Designing an antibody Fv against a bacterial DUF3291 domain-containing protein

The binder covers a surface of the bacterial DUF3291 domain-containing protein where strands, helices and loops meet, beside the target's amino terminus and along an arginine-rich stretch. All structures and binding outcomes here are computed, and none is measured.

Target sequence: MTAISLTRLRLRAWRFLPGFVPLALRSAGQAERAAGFLDGEVLAEPTRLVFWTLTAWSDPEAMRAYTLSGPHRAAMGRLAAWCDESAVARWEAPDAGLPDWQEADRRLRAYGRPSKVRHPSAAHAGLAHAPPQVLRGRRLRPRAAG

Starting Fv: VH: QVQLQESGPGLVKPSETLSLTCTVSGFSIDEYDWHWVRQAPGKGLEWLGVIADGEYTRYNTPFTSRLTISVDTSKNQFSLKLSSVTAADTAVYYCARDHLPILLHWGQGTLVTVSS VL: EIVLTQSPDFQSVTPKEKVTITCRASQSVSNRLHWYQQKPDQSPKLLIKHASYLESGIPSRFSGSGSGTDFTLTINSLEAEDAATYYCQQYYELPLTFGQGTKLEIK

The two are predicted to dock like this:
């Protein structure tokens, strides 16, 4: 079985974008080199300050190891301060196929949960965000230097 | 082996608050999502709610005004409080661990009777 | 809320026979459905996950099939210990919902 992780973040103000972009790039590189990483896609809607990530992992433990280490772990406190919306959904799947972004949004609303943010928007607690308008993302692929 | 164990009073008076605790061994309470499910005598299973990240809760619609689920990380426990109980709340109450999202590990269940 | 309707509610069965239990969802749940077995005075036990994947340690006589709205649990050669109540459960969305149950008894 494959473990799938979906996250959606919204930055609360444009001033956080320059700090966010490098952290997002480092976290993406971390994922591509992580043991057990199988596939991924990131979707950026920068004019809306919204950023989506899908990742597929060989097992739940590999997914957790990525989440709790390296650049991703180092970013988590800053993201809580910079974001007014943060949500995650995780599921097990028989195959490594990633959903398209419309289905990803449906899964987030159906059984996702908000993550802690320091300055929540009105939509945060209820996952009442607008659906994605950009439906093509950038693919992440496993890299050998893991 | 993973162990979940429900505990609390087996008898609760009508209009009072039903309070149960699930003690978890074999896993850290912080690592998973935790559910409560109940089963009235001779009836089917009814999902009550879930707590995620020790804080974020989702409750089944009939229970949104009466149900509170909470976590005590220092004791590796999570709890259920159901206020204003009636005889209809008599049931076996189960705690369960969510695993992507599969209720794979269940406690043994504890019967709570609501009676005067 | 997604309603799951099982059929039959009750079935009295002879050992070694094939048993089929169905679960119908009020809307498509894709393959987001699990099957549980519950013996008297015990907690539910996972049998089949994701509609068709046998859980580790479950005998191969159990199988699941279906997708969308119609799902089937099959026991190919019933054994005496299979006398229990069987529940389908969807995880397509919250709230999680269960079928009303199917009780199997041995003749």
């Amino acid at each position: 079985m494959t473990a799938i992780s979906l996250t959606r973040l919204r930055l609360r103000a444009w001033r956080f974008l320059p700090g966010f972009v490098p952290l997002a790039l480092r976290s993406a590189g971390q994922a591509e080199r992580a043991a057990g990483f199988l596939d991924g896609e990131v979707l950026a809607e920068p004019t809306r300050l919204v950023f989506w990530t899908l990742t597929a992992w060989s097992d739940p433990e590999a997914m957790r190891a990525y989440t709790l280490s390296g650049p991703h772990r180092a970013a988590m406190g800053r993201l809580a301060a910079w974001c007014d919306e943060s949500a995650v959904a995780r599921w097990e799947a028989p195959d490594a196929g990633l959903p398209d972004w419309q289905e990803a949004d449906r899964r987030l609303r159906a059984y996702g949960r908000p993550s802690k943010v320091r300055h929540p928007s009105a939509a945060h607690a209820g996952l009442a965000h607008a659906p994605p308008q950009v439906l093509r993302g950038r693919r992440l692929r496993p890299r050998a230097a893991g | 082996q993973v162990q979940l164990q429900e505990s609390g009073p087996g008898l609760v008076k009508p209009s009072e608050t039903l309070s149960l605790t699930c003690t978890v061994s074999g896993f850290s309470i912080d690592e998973y999502d935790w559910h409560w499910v109940r089963q009235a005598p001779g009836k089917g299973l009814e999902w009550l709610g879930v707590i995620a990240d020790g804080e974020y809760t989702r409750y089944n619609t009939p229970f949104t005004s009466r149900l509170t689920i909470s976590v005590d990380t220092s004791k590796n426990q999570f709890s259920l409080k159901l206020s204003s109980v009636t005889a209809a709340d008599t049931a076996v109450y189960y705690c369960a661990r969510d695993h992507l999202p599969i209720l794979l590990h269940w406690g043994q269940g504890t019967l709570v009777t609501v009676s005067s | 809320e997604i309603v799951l309707t099982q059929s039959p509610d009750f079935q009295s069965v002879t050992p070694k026979e094939k048993v089929t239990i169905t679960c119908r969802a009020s809307q498509s749940v894709s393959n987001r459905l699990h099957w549980y077995q519950q013996k008297p005075d015990q907690s539910p036990k996972l049998l089949i996950k994701h509609a068709s994947y046998l859980e580790s340690g479950i005998p191969s006589r159990f199988s699941g099939s279906g997708s969308g709205t119609d799902f089937t649990l099959t026991i190919n050669s019933l054994e005496a210990e299979d006398a229990a109540t069987y529940y389908c459960q969807q995880y397509y969305e919250l709230p999680l919902t269960f079928g009303q149950g199917t009780k199997l008894e041995i003749k």

The prefixes H: and L: mark the binder's heavy and light chains, and unprefixed residues belong to the target. Numbering runs sequentially along each chain, not by an antibody scheme. Each step applies one or more swaps to the working design, the best one so far.

1. Q: H:Pro101, in CDR-H3, rests against Trp91. How does H:Pro101→Arg stack up against the starting design on predicted binding? A: Far ahead, and it becomes the working design. Arginine keeps Trp91 and also reaches Tyr111, while H:Ile102 settles against Glu92. A longer side chain, or a backbone freed from proline's ring, may let the loop fit better.

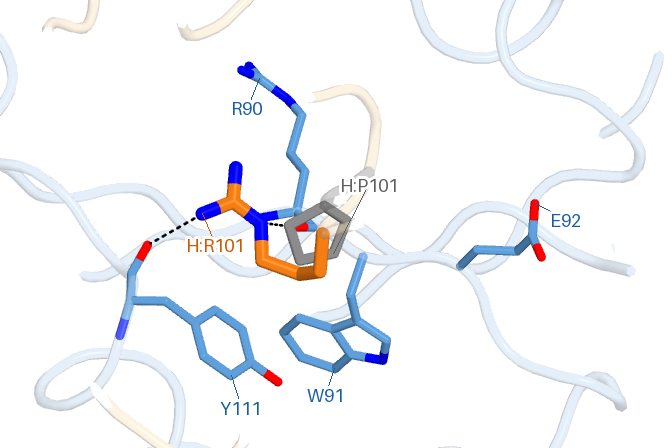
H:Pro101→Arg near Arg90, Trp91, Glu92 and Tyr111, with the old side chain gray, the new one orange and target residues blue. These views use one predicted model apiece and draw its polar contacts as dashes; only those that persist from model to model count as bonds in the text.

2. Q: H:Tyr56, in CDR-H2, lies against Arg113 and Pro114. Can I make H:Tyr56→Glu without losing binding? A: No, predicted binding drops sharply, so tyrosine stays. The variant cannot be placed reliably, leaving its contacts unknown. This target loop may need a broad ring against it more than an opposite charge.

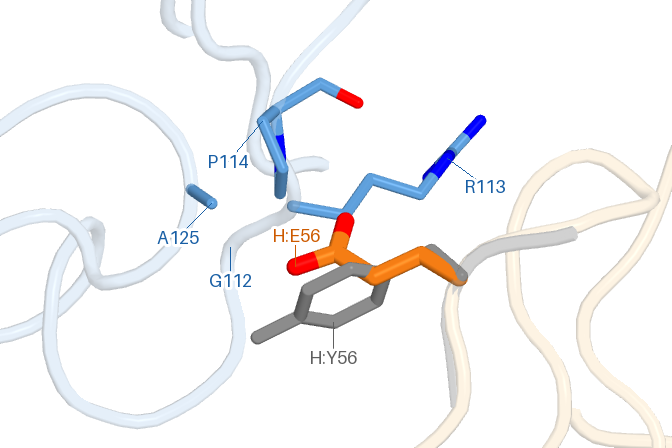
H:Tyr56→Glu, overlaid on the earlier pose, near Arg113 and Pro114.

3. Q: L:Tyr53, in CDR-L2, touches Met1 and Pro94. In the model, does L:Tyr53→Met tighten or loosen the complex? A: It loosens it greatly and is dropped. Methionine reaches the same residues, but L:His50 loses Met1. The rigid ring may organize this corner, though the contacts hardly explain so large a loss.

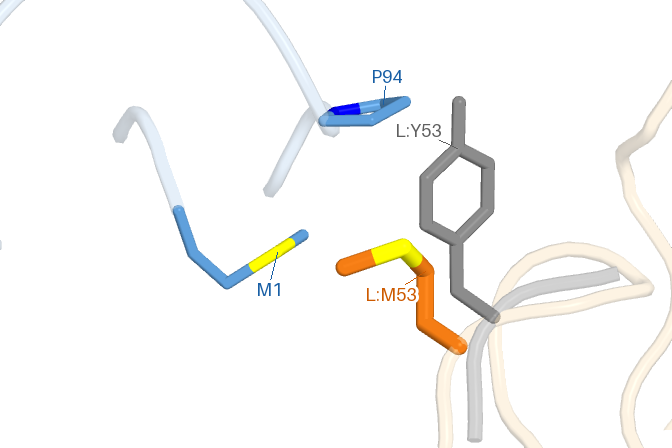
L:Tyr53→Met beside Met1 and Pro94.

4. Q: H:Leu100, in CDR-H3, nestles among Ala3, Pro60, Arg90, Trp91 and Glu92, with a backbone-to-backbone hydrogen bond to Glu92. L:Tyr53 covers Met1 and Pro94. Is H:Leu100→His + L:Tyr53→Trp harmful or helpful? A: Very harmful to predicted binding, and neither swap is kept. No dependable pose emerges. Polar histidine may suit leucine's niche poorly, or tryptophan may be too bulky; their effects cannot be separated.

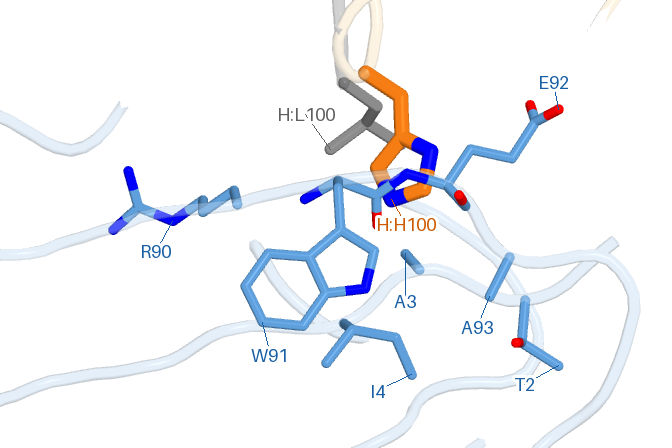
H:Leu100→His, overlaid on the earlier pose, near Ala3, Arg90, Trp91 and Glu92.

5. Q: Is H:Tyr56→Arg, which replaces the ring against Arg113 and Pro114, predicted to strengthen or weaken binding? A: To weaken it, so tyrosine remains. Arginine touches Pro114 but not Arg113, and L:Arg32 gains a hydrogen bond to the Glu92 backbone. Since both an acid and a base fall short here, losing the ring is the likely cost.

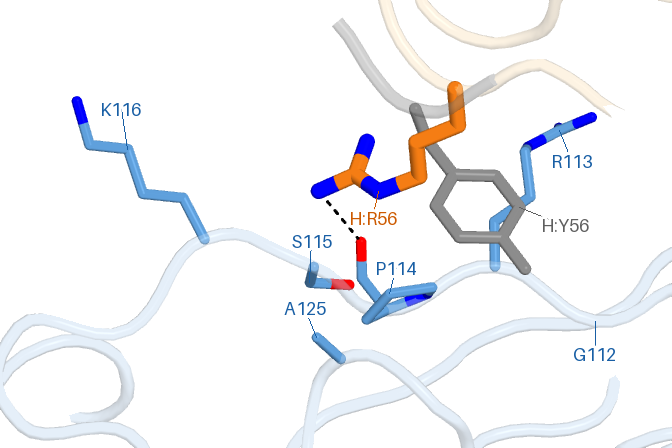
H:Tyr56→Arg beside the loop from Gly112 to Lys116.

6. Q: H:His99, in CDR-H3, leans on Pro60. Is H:His99→Ser predicted to improve on the working design? A: No, the two are roughly equal, and histidine stays. Serine makes no lasting contact with the target, which suggests that histidine's touch on Pro60 contributes little.

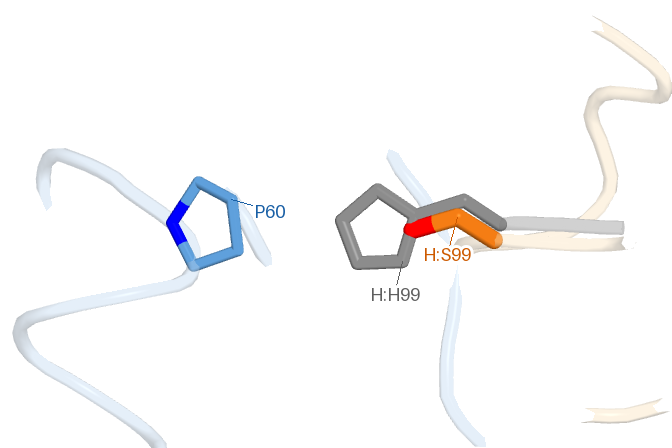
H:His99→Ser near Pro60.

7. Q: H:Asp53, in CDR-H2, lies against Arg113 in a salt bridge, while L:Ser30, in CDR-L1, has no stable target contact. How does H:Asp53→Glu + L:Ser30→Gly compare with the working design? A: Ahead on predicted binding, and both swaps carry forward. Glutamate bridges to Arg90 as well as Arg113, and L:Arg32 gains a salt bridge with Glu103. The longer acid's reach may help, as may glycine's flexibility, but neither is tested alone.

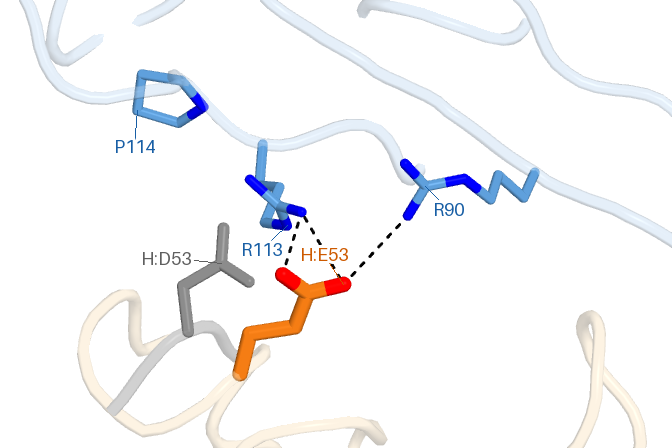
H:Asp53→Glu near Arg90, Arg113 and Pro114.

8. Q: H:Glu53 pairs with Arg90 and Arg113, and L:Gly30 has no regular partner. Can I make H:Glu53→Asn + L:Gly30→Glu without losing binding? A: Yes, binding is expected to hold steady, though the pair is not adopted. Asparagine touches Arg113 without the salt bridges. L:Glu30 pairs with Arg107 but sits near the like-charged Glu103. L:Arg32 leaves Glu103 and Arg106 and hydrogen-bonds to the Glu92 backbone. Gains and losses may cancel.

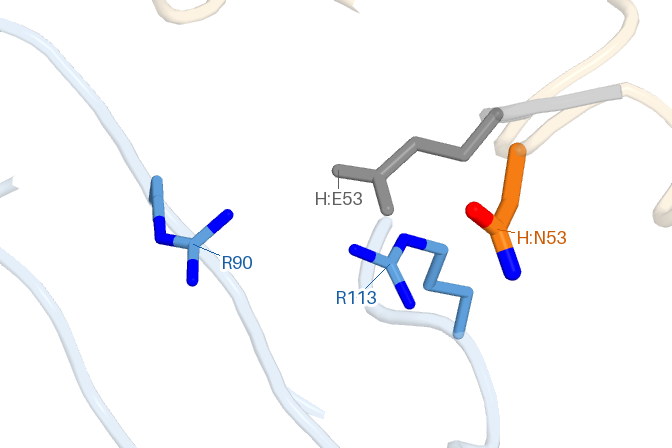
H:Glu53→Asn near Arg90 and Arg113.

9. Q: H:Arg101 lies against Trp91 and Tyr111 and now hydrogen-bonds to the backbones of Arg90 and Tyr111. L:Leu94, in CDR-L3, grazes Ala110. Does H:Arg101→Ile + L:Leu94→Arg tighten or loosen the modelled complex? A: Neither, so the working design stands. Isoleucine keeps the contacts with the aromatic residues, L:Arg94 reaches Tyr111, and H:Leu100 loses Ala3. Packing may matter more than charge at H:101, unless the light-chain swap is compensating.

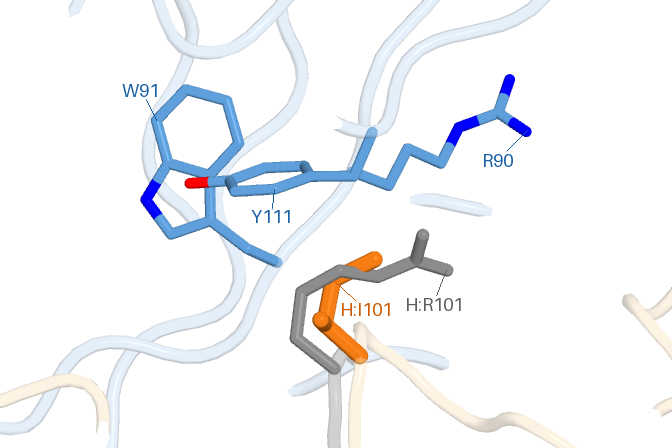
H:Arg101→Ile near Arg90, Trp91 and Tyr111.

10. Q: Is H:Tyr56→Pro, at the contact with Arg113 and Pro114, harmful or helpful to the complex? A: It is predicted to be very harmful and is discarded. The model finds no trustworthy arrangement. Proline removes the aromatic surface and constrains the backbone, which could distort CDR-H2.

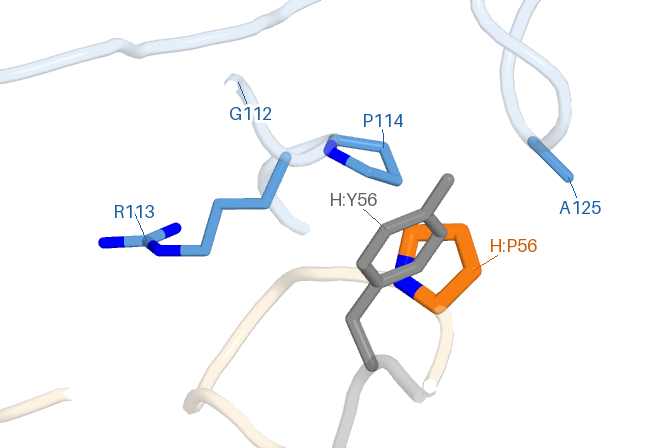
H:Tyr56→Pro, overlaid on the earlier pose, near Arg113 and Pro114.

11. Q: H:Glu55, in CDR-H2, meets Lys116 in a salt bridge. Is H:Glu55→Gln predicted to strengthen or weaken binding? A: Neither; predicted binding stays about the same, and glutamate is retained. Glutamine has no persistent target contact, so the bridge seems dispensable, as ion pairs exposed to water often are.

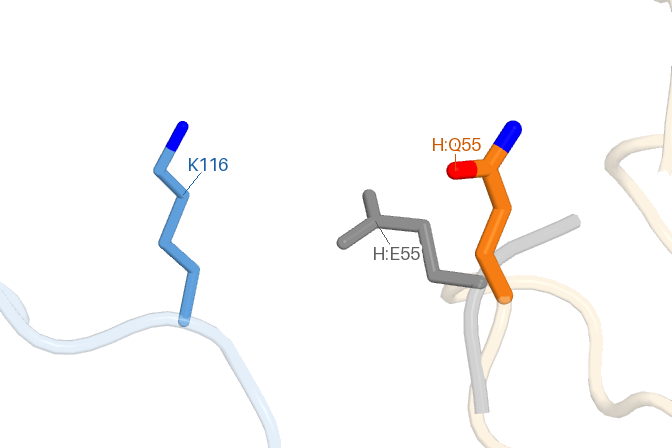
H:Glu55→Gln near Lys116.

12. Q: H:Ala52, in CDR-H2, touches Arg113, and H:Tyr56 covers Arg113 and Pro114. Is H:Ala52→Lys + H:Tyr56→Pro a predicted improvement? A: No, it is a large setback and is set aside. Its placement is too uncertain to read contacts from. Lysine might repel Arg113, but proline alone already brings a large loss, so lysine's share is unknown.

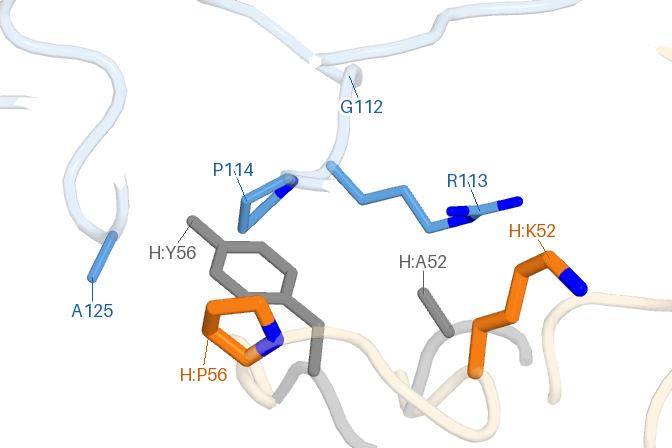
H:Ala52→Lys + H:Tyr56→Pro, overlaid on the earlier pose, near Arg113 and Pro114.

13. Q: H:Arg101 engages Arg90, Trp91 and Tyr111, while the framework residue L:Lys49 touches Met1 and forms a salt bridge with Glu92. How does H:Arg101→His + L:Lys49→Arg stack up on predicted binding? A: Behind the working design, which stays. Both new residues keep their main partners, and the light chain gains contacts with Arg107 and Tyr111. However, histidine lacks the hydrogen bond to Tyr111, H:Glu55 loses its Lys116 bridge, and H:Leu100 loses Ala3 and its backbone bond to Glu92. Unseating H:Leu100 may be the cost, and either swap could cause it.

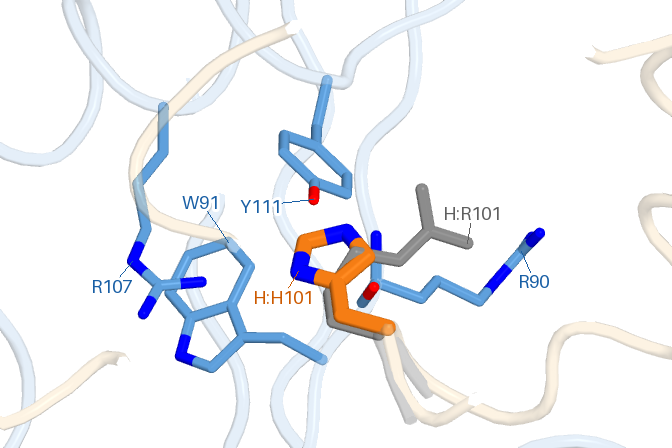
H:Arg101→His near Arg90, Trp91, Arg107 and Tyr111.

14. Q: In CDR-L1, L:Val29 makes no lasting target contact, and L:Arg32 pairs with Glu103 while lying near Arg106 and Arg107. Can I make L:Val29→Ile + L:Arg32→Asp without losing binding? A: Yes, binding is predicted to improve, and both swaps join the working design. Aspartate forms a salt bridge with Arg107, and L:Tyr91 and L:Leu94 close onto Tyr111. Turning repulsion into attraction is a plausible reason, though isoleucine, still off the target, might help shape the loop.

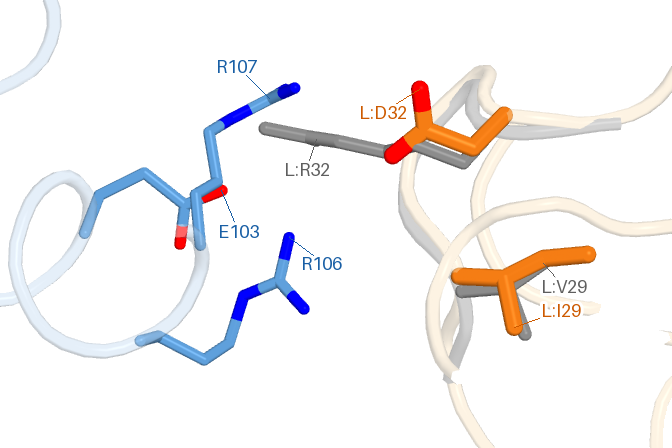
L:Val29→Ile + L:Arg32→Asp near Glu103, Arg106 and Arg107.

15. Q: L:Lys49 touches Met1 and pairs with Glu92. L:Tyr92, in CDR-L3, lies along Arg106 and hydrogen-bonds to it. Does L:Lys49→Ile + L:Tyr92→Asp tighten or loosen the modelled complex? A: It loosens it greatly and is rejected. Isoleucine keeps only Met1, and aspartate bridges to Arg106. The binder shifts, breaking the hydrogen bonds from H:Leu100 to Glu92 and H:Arg101 to Arg90, and the bridge from L:Asp32 to Arg107. The new ion pair apparently cannot offset this, though neither swap can be blamed alone.

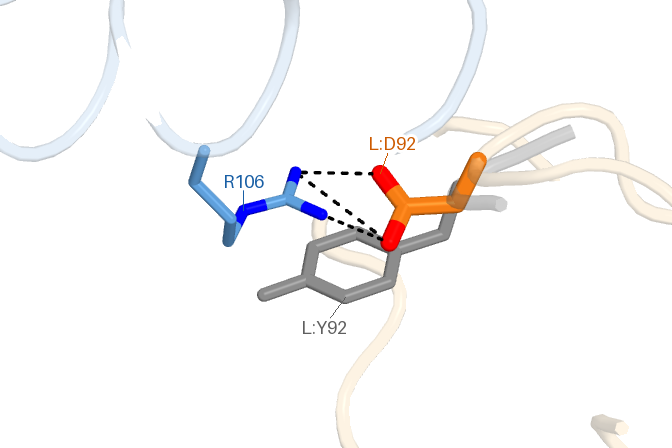
L:Tyr92→Asp beside Arg106.

16. Q: H:Leu100 fills its niche among Ala3, Pro60 and Arg90 to Glu92, and L:Tyr91, in CDR-L3, meets Tyr111. Is H:Leu100→Val + L:Tyr91→Asn harmful or helpful? A: Very harmful in the prediction, and neither swap is kept. Valine retains the Glu92 backbone bond but misses Ala3 and Arg90, while asparagine only brushes Tyr111. H:Arg101 loses its bond to Arg90, and H:Ile102 leaves Glu92. Either smaller side chain, or both, may leave the interface underfilled.

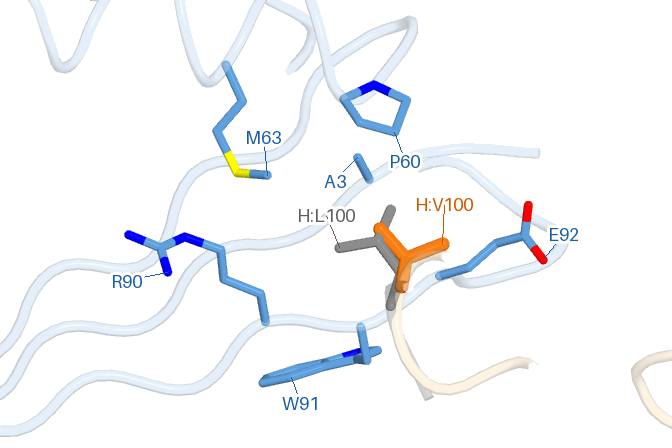
H:Leu100→Val among Ala3, Pro60, Met63, Arg90, Trp91 and Glu92.

The best design overall comes from step 14 and carries H:Asp53→Glu + H:Pro101→Arg + L:Val29→Ile + L:Ser30→Gly + L:Arg32→Asp. Its predicted binding is far better than the starting design's, and its interface is modelled with confidence.

Final Fv: VH: QVQLQESGPGLVKPSETLSLTCTVSGFSIDEYDWHWVRQAPGKGLEWLGVIAEGEYTRYNTPFTSRLTISVDTSKNQFSLKLSSVTAADTAVYYCARDHLRILLHWGQGTLVTVSS VL: EIVLTQSPDFQSVTPKEKVTITCRASQSIGNDLHWYQQKPDQSPKLLIKHASYLESGIPSRFSGSGSGTDFTLTINSLEAEDAATYYCQQYYELPLTFGQGTKLEIK

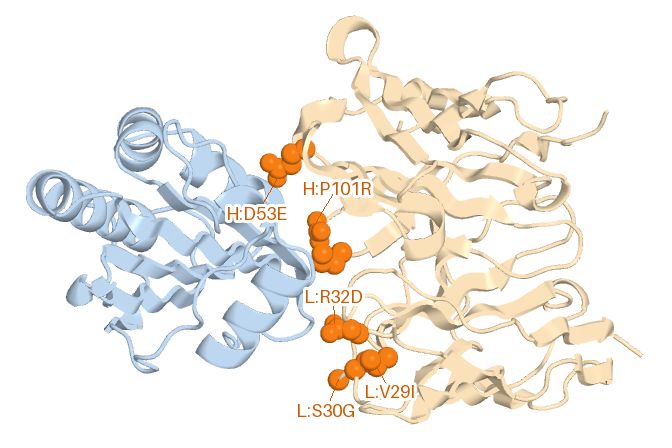
The whole final complex, with the target pale blue, the binder pale orange and side chains that differ from the start as orange spheres.

The predictions favor a binder with CDR-H3 seated against the target strand from Arg90 to Glu92. Leucine at H:100 fills the niche and pairs with the Glu92 backbone, while H:101 does well with a side chain spanning Trp91 and Tyr111, arginine being far preferable to proline. On the flanks, they favor tyrosine at H:56, against Arg113 and Pro114, and at L:53, against Met1 and Pro94.

On the less direct evidence of paired swaps, they favor acids at H:53 and L:32 facing Arg113 and Arg107, lysine at L:49 facing Glu92, and tyrosines at L:91 and L:92. H:55 and H:99 appear more tolerant. The changes to avoid are those that strip out the interface tyrosines, even for a complementary charge, or disturb the fit and backbone pairing of H:Leu100.